Minibinder variants against a pyruvate/ketoisovalerate oxidoreductase domain

The target is a bacterial pyruvate/ketoisovalerate oxidoreductase catalytic domain-containing protein.

Target sequence: MLVKILTAGSGGQGVLTMGNVLGNAAMMDDYFTTYLPSYGAAMRGGTANCIVCISDEEVASPVASTPDILVAMNQPSLIAFISRLEPGGQLIYNADLVDFVPERGDIDMFSAPVNQVARRLGSERSANMVMLGALIQMIKIIKIETIVTSIEMMIGSKKKRAESSIHAVQAGYDGFPFK

Starting binder sequence: QKLSPETRELYRKGARELREYMKSVDDDDGNAAIEKFIDKYSKEMKKKLGMKDGEKPVYVPDPE

Predicted structure:
């Protein structure tokens, strides 16, 4: 099994943090994992993305030009990366910031109102964690409990921030699929 | 091809250092902090691994 996940968004949306939490959690669930952050677009337009590879075998090459799963946090990121999504792949996107999705009849598409959910929880900054929770429910390869542990390890010294992130992840997990 | 044990451990060290950096900064979403850290340490890892310009270092998560 090899799953290639590309997360994409703009600066301030926590796209790289989402990927980092995910990669750590996959490793804790006994997968071989690589994390490849990319921010070239962030220097030119505030975009960021990362590739997380999760496998039950050692990953020989961490390069993934054609992801199996695309997580798009805004319209520009969806447009930039949807053509790279594998046939039969999955797209999940931020319904609050994506106005249209180009035609791809060969993929599964899911929307998630992650900013709205995060706002209802009292912290719109946690929209990335709402998306992570939805992603985990969609792909079903990482335990939600392991995601919680990963969050605590990464940001646990700031306990109130960890609690907010955990609530957001749980809300996304429980809410998927949205409509 | 599997990563050599030495290369894999270097990538694990990088992941541990990133985790500690994230704990040390006051950045709620972590996105800007991660970008700044990766820029700083990508040059160090490229030098240690003999990597070419344009190659990006990979991070291998470590529970420690």
């Amino acid at each position: 099994m090899l799953v290639k996940i590309l997360t994409a968004g703009s600066g301030g949306q926590g796209v790289l943090t989402m990927g980092n939490v995910l990669g750590n959690a996959a490793m804790m669930d006994d997968y071989f994992t690589t994390y490849l952050p990319s921010y070239g677009a962030a220097m030119r337009g505030g975009t960021a993305n990362c590739i997380v590879c999760i496998s039950d075998e050692e990953v020989a090459s961490p390069v993934a030009s054609t992801p199996d799963i695309l997580v798009a946090m805004n319209q520009p990121s969806l447009i930039a990366f949807i053509s790279r999504l594998e046939p039969g792949g999955q797209l999940i996107y931020n319904a609050d910031l994506v106005d249209f999705v180009p035609e791809r009849g060969d993929i599964d598409m899911f929307s998630a109102p992650v900013n709205q959910v995060a706002r209802r929880l009292g912290s719109e900054r946690s929209a990335n964690m709402v998306m992570l929770g939805a992603l985990i429910q969609m792909i079903k390869i990482i335990k939600i409990e392991t995601i919680v542990t990963s969050i605590e390890m990464m940001i646990g010294s700031k306990k109130k921030r960890a609690e907010s992130s955990i609530h957001a992840v749980q809300a996304g997990y429980d809410g998927f699929p949205f409509k | 091809q599997k990563l050599s044990p030495e290369t894999r451990e270097l990538y694990r060290k990088g992941a541990r250092e990133l985790r500690e950096y994230m704990k040390s900064v006051d950045d709620d979403d972590g996105n800007a902090a991660i970008e700044k850290f990766i820029d700083k340490y990508s040059k160090e890892m490229k030098k240690k691994l003999g990597m070419k310009d344009g190659e990006k270092p990979v991070y291998v998560p470590d529970p420690e």

Every structure and shift in binding described here is a prediction, and none has been measured.

1. What happens with Y59R, where the binder's strand tyrosine lies against target Y35 and P37 and pairs its backbone with Y35? Prediction: The mutant ranks worse than the starting sequence and has no reliable modelled position on the target. A flexible, charged arginine probably suits these two rings poorly.

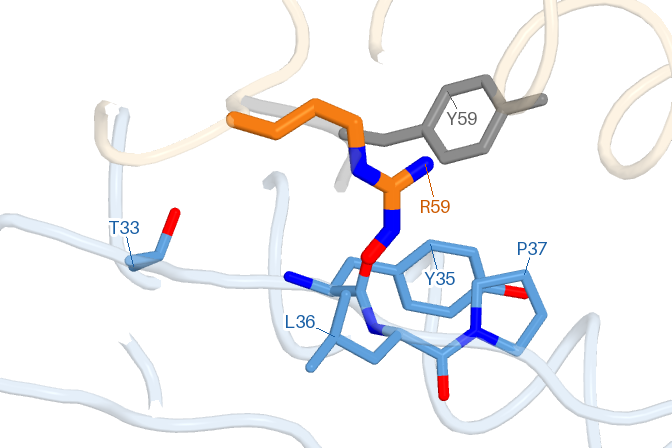
Y59R beside target Y35 and P37, with the old side chain gray, the new one orange and target residues blue. These views use one predicted model apiece and draw its polar contacts as dashes; the text follows the consensus of the predictions, so the two can differ.

2. What if R19K, at a helix position touching target M153 and M154, is paired with D26L, at a loop position grazing target K158? Prediction: Computed binding goes down. The complex is too uncertain to show new contacts, and neither change can be blamed alone.

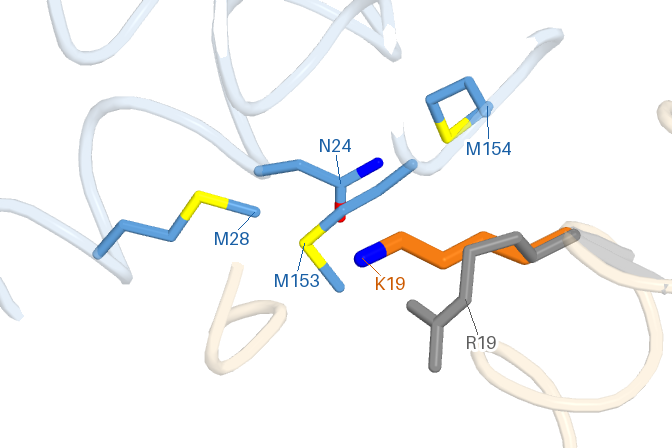
R19K laid onto the parent's pose, near target N24, M153 and M154.

3. How do K23Y and V25W fare, given that the helix lysine skims target M153, M154, S157 and K158, and the loop valine's backbone hydrogen-bonds to K158? Prediction: The pair is predicted to be deleterious. Two large rings may crowd this target loop, but there is no dependable structure to check.

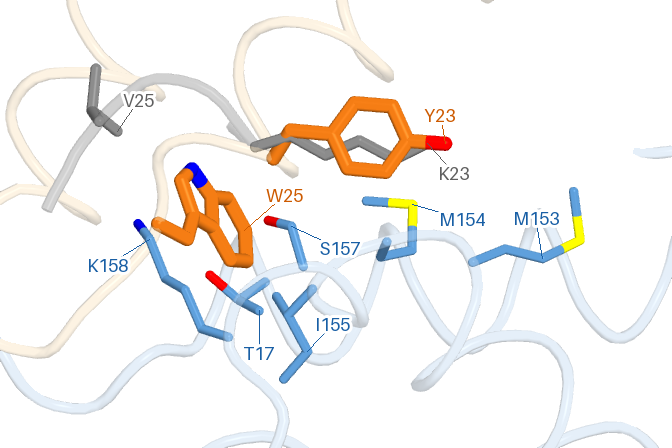
K23Y and V25W laid onto the parent's pose, near target M154, S157 and K158.

4. What does D26Y do to the loop position that grazes target K158? Prediction: The mutant ranks worse, so the start remains the parent sequence. Losing a negative charge near lysine could matter here and in D26L, although neither mutant can be placed reliably.

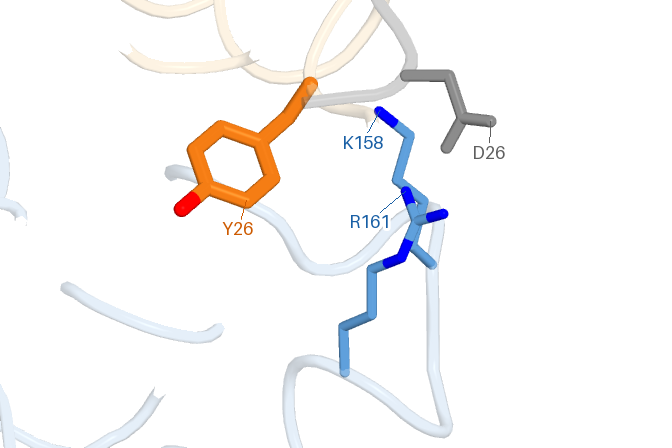
D26Y laid onto the parent's pose, near target K158 and R161.

5. What follows from P61M, which replaces a strand proline resting on target G23, N24, M27 and T33? Prediction: The mutant is predicted to bind far more tightly and becomes the parent sequence. M61 keeps those contacts, reaches target Y35 and forms a backbone hydrogen bond with T33. Proline lacks the amide hydrogen used in strand pairing, so supplying one likely explains much of the gain. Elsewhere, binder R12 gains a salt bridge to target E58.

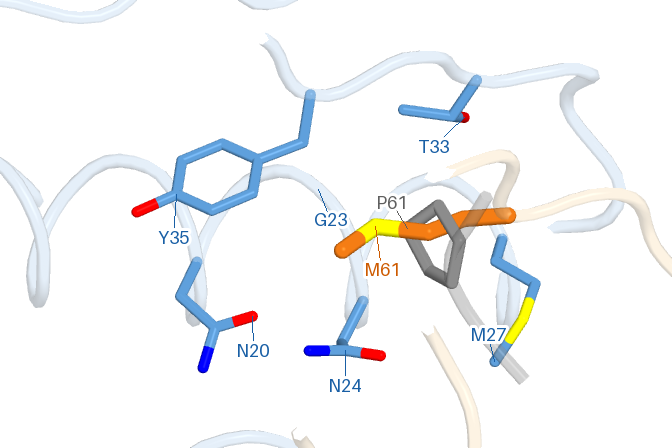
P61M among target G23, N24, M27, T33 and Y35.

6. How does the binder respond to L18Q, at a helix leucine against target N20 and Y35, plus V60Y, at a strand valine brushing target T33 and T34? Prediction: Computed binding goes down sharply. Q18 hydrogen-bonds to N20 but loses the leucine's packing, and Y60 hardly engages T33. Binder R8 and R12 also lose their bonds to target V59 and E58, respectively. Lost nonpolar contact is a plausible cause, though either change could be responsible.

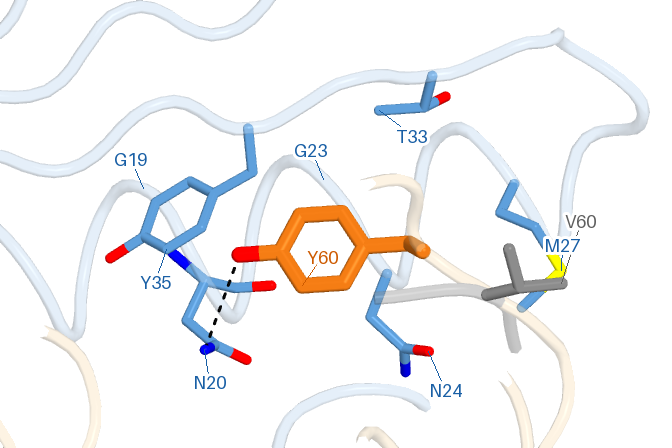
V60Y near target T33 and Y35, with the old binder laid onto the new pose.

7. What about N31D, where the helix asparagine touches target G14 and hydrogen-bonds to T17, together with M61F at the site lined by target M27, T33 and Y35? Prediction: This mutant ranks worse. D31 adds hydrogen bonds to the backbone of target V15, L16 and T17, while F61 keeps the methionine's partners. These contacts do not explain the loss, though a rigid ring may fit less comfortably than methionine.

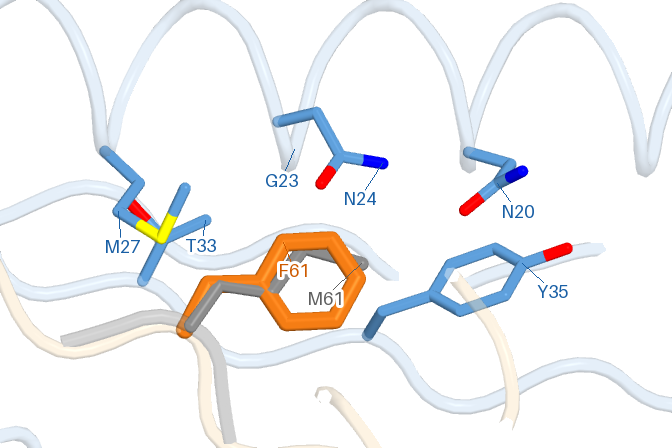
M61F among target G23, N24, M27, T33 and Y35.

8. And if N31D, beside target G14 and T17, instead accompanies Y59F, at the ring lying on target Y35 and P37? Prediction: Computed binding goes up, and both changes enter the parent sequence. F59 keeps the tyrosine's contacts, and D31 again bonds to the backbone of target V15 through T17. Those residues begin a helix, where free amide groups generally welcome a negative charge. Neither change is tested alone, but the result casts suspicion on M61F in the previous mutant.

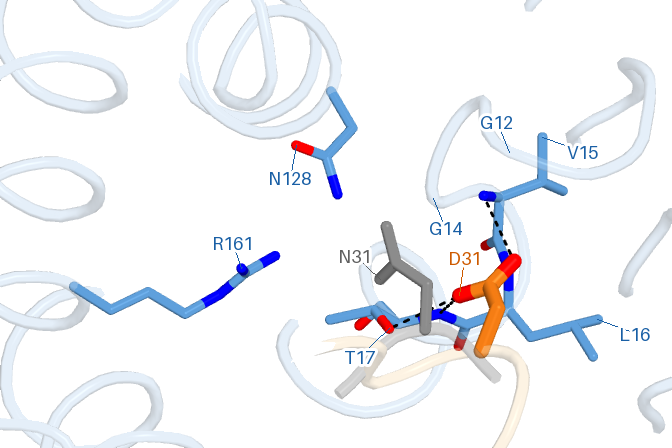
N31D beside target G14, V15, L16 and T17.

9. What comes of the loop changes D27I and D28W, where D27 has no steady partner and the D28 backbone hydrogen-bonds to target R161? Prediction: The pair is predicted to be beneficial and is carried forward. I27 settles against target I151, M154, R161 and S165, while W28 lies along target S123, R125 and R161. Binder D26 also gains a salt bridge to R161. The loop probably benefits from burying more surface, though each change's share is unknown.

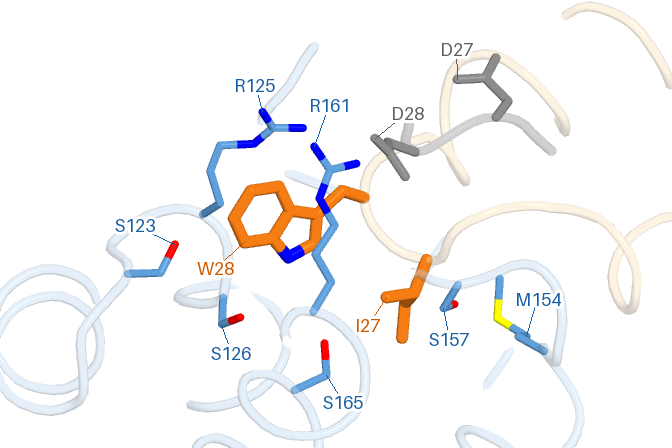
D27I and D28W near target R125, M154 and R161, with the old binder laid onto the new pose.

10. What if W28D removes the ring from target S123, R125 and R161, while V58P replaces a loop valine touching target T34 and P62? Prediction: The mutant ranks about the same and is not kept. D28 forms salt bridges with both arginines, which may offset the lost ring packing. P58 retains only the P62 contact.

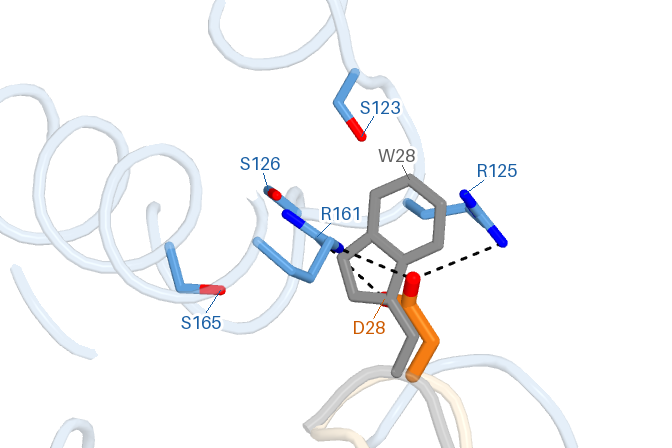
W28D near target S123, R125 and R161.

11. How do M61K, at the strand position paired with target T33, and D62Y, at a loop aspartate touching target F32 near the like-charged E58, affect the design? Prediction: They are predicted to be neutral together, and the parent sequence stays. K61 preserves the packing and backbone bond and adds hydrogen bonds to target N20 and N24. Y62 meets target F32, T33 and E58 and bonds to the backbone of target V59. Binder R8 loses its hold on E58 and V59, perhaps cancelling any gain.

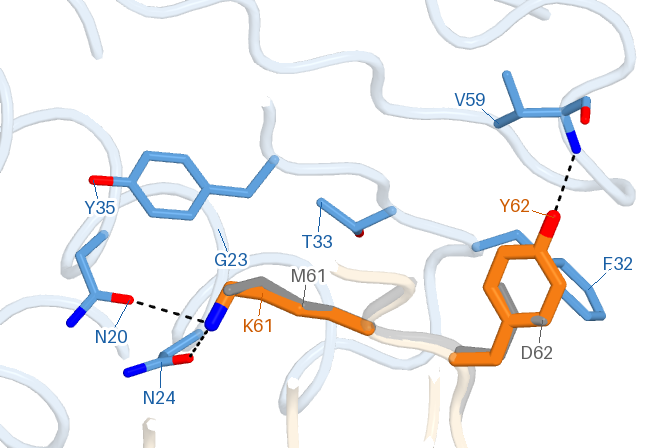
M61K and D62Y near target N20, N24, F32, T33 and V59.

12. What does the charge reversal K23E do where the binder helix makes backbone hydrogen bonds with target I155 and G156? Prediction: Computed binding is essentially unchanged, and K23 stays. E23 makes the same bonds, suggesting that side-chain charge matters little here.

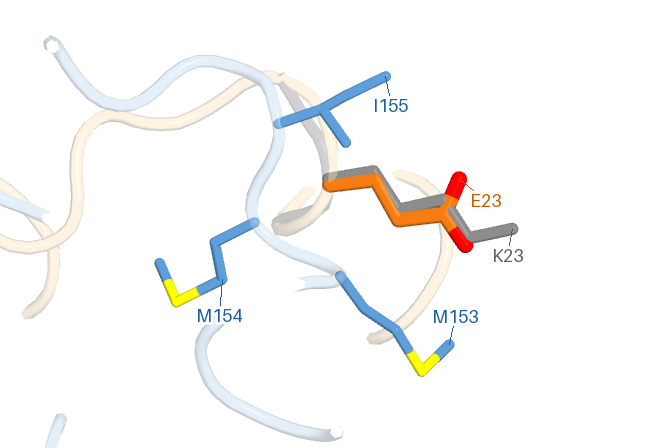
K23E near target M153, M154 and I155.

13. What is the effect of V25A, which shortens a loop side chain resting on target M154? Prediction: The mutant ranks level with the parent sequence, which is retained. A25 only brushes the target, while binder W28 gains a hydrogen bond to target S126. The valine's contact seems either minor or compensated.

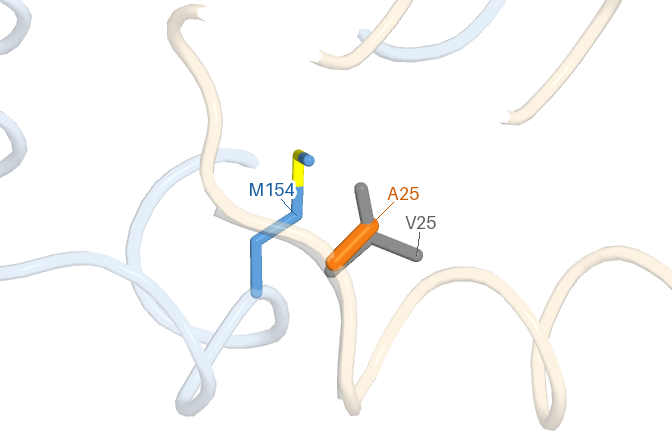
V25A beside target M154.

14. How does M22F fare at a helix methionine that scarcely reaches target N20 and M154? Prediction: The change is predicted to be neutral and is left out. F22 presses against M154, but binder I27 trades target I151, M154 and S165 for T17 and I155. Packing appears to be redistributed with little net gain.

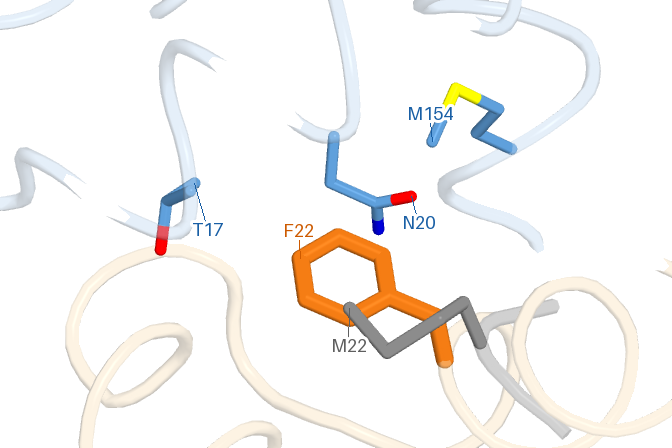
M22F near target T17, N20 and M154.

15. What happens when W28D, at the ring along target R125 and R161, comes with F59L, at the ring on target Y35 and P37? Prediction: Computed binding holds about steady, leaving the parent sequence in place. D28 again forms salt bridges with both arginines. L59 loses P37 but keeps its packing and backbone bond with Y35, so a ring may be dispensable at both binder positions.

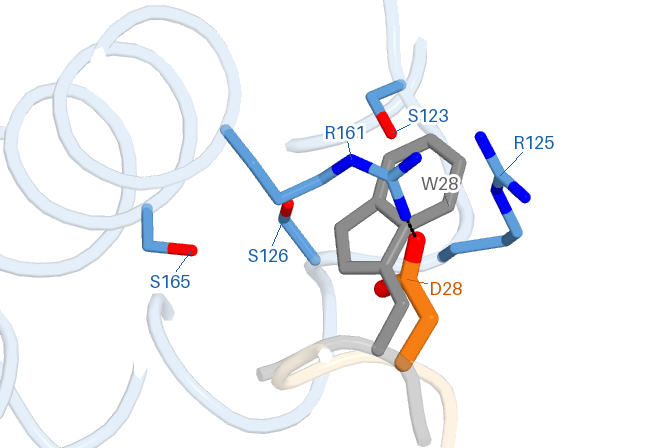
W28D beside target R125, S126 and R161.

16. What results from V58W, at the loop valine against target T34 and P62, combined with F59Y, at the phenylalanine on target Y35 and P37? Prediction: The mutant is predicted to bind more weakly. W58 adds contacts with target L36 and S61, and Y59 keeps the existing ones, so the contacts offer no explanation. The tryptophan's bulk or the restored hydroxyl could carry a cost.

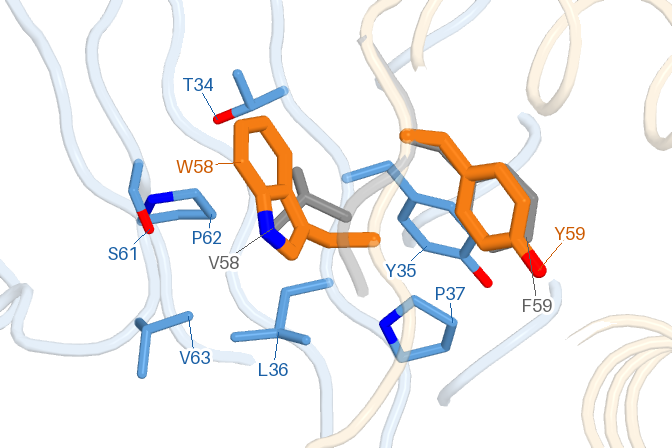
V58W and F59Y near target T34, Y35, L36, P37 and P62.

17. What does K23R do at the helix position whose backbone bonds to target I155 and G156? Prediction: The mutant ranks about the same and is not adopted. R23 makes only glancing contact with target M153 through G156, suggesting that even those backbone bonds contribute little.

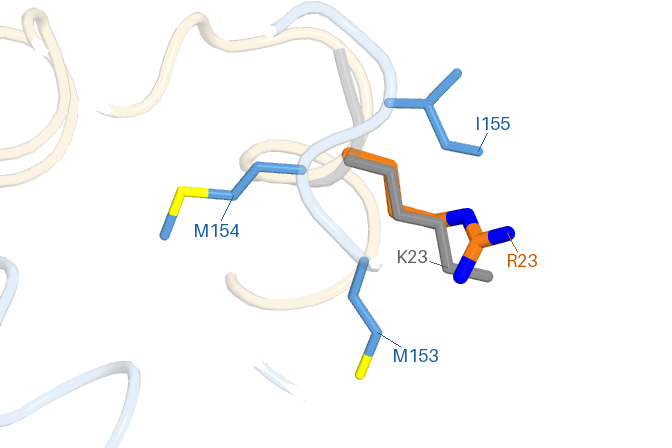
K23R near target M153, M154 and I155.

The best design overall is mutant 9, which carries D27I, D28W, N31D, Y59F and P61M. Its interface is modelled with confidence, and it is predicted to bind far more tightly than the start.

Final binder sequence: QKLSPETRELYRKGARELREYMKSVDIWDGDAAIEKFIDKYSKEMKKKLGMKDGEKPVFVMDPE

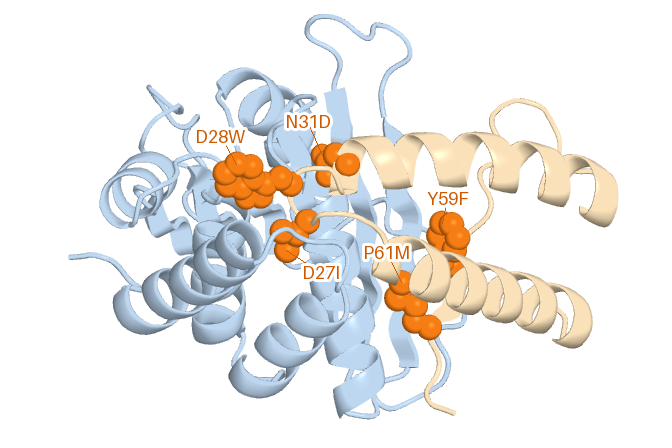
The whole final complex, with the target pale blue, the binder pale orange and side chains that differ from the start as orange spheres.

The predictions favor a binder strand whose positions 59 and 61 pair with the backbone of target Y35 and T33. The clearest preference is for methionine over proline at 61, where lysine, also long and flexible, is tolerated alongside D62Y. Position 59 appears to suit a nonpolar side chain such as phenylalanine or leucine.

On the evidence of paired changes, they also favor aspartate at binder position 31, facing the start of a target helix, and isoleucine at 27, against target I151 and M154. Binder position 28 can meet target R125 and R161 with either tryptophan or aspartate, and 23 accepts either charge.

In the binder, the predictions argue against proline at 61, arginine at 59 and tyrosine in place of D26. More tentatively, since each came with a second change, they discourage glutamine at 18 and large aromatic residues at 23, 25, 58, 60 and 61.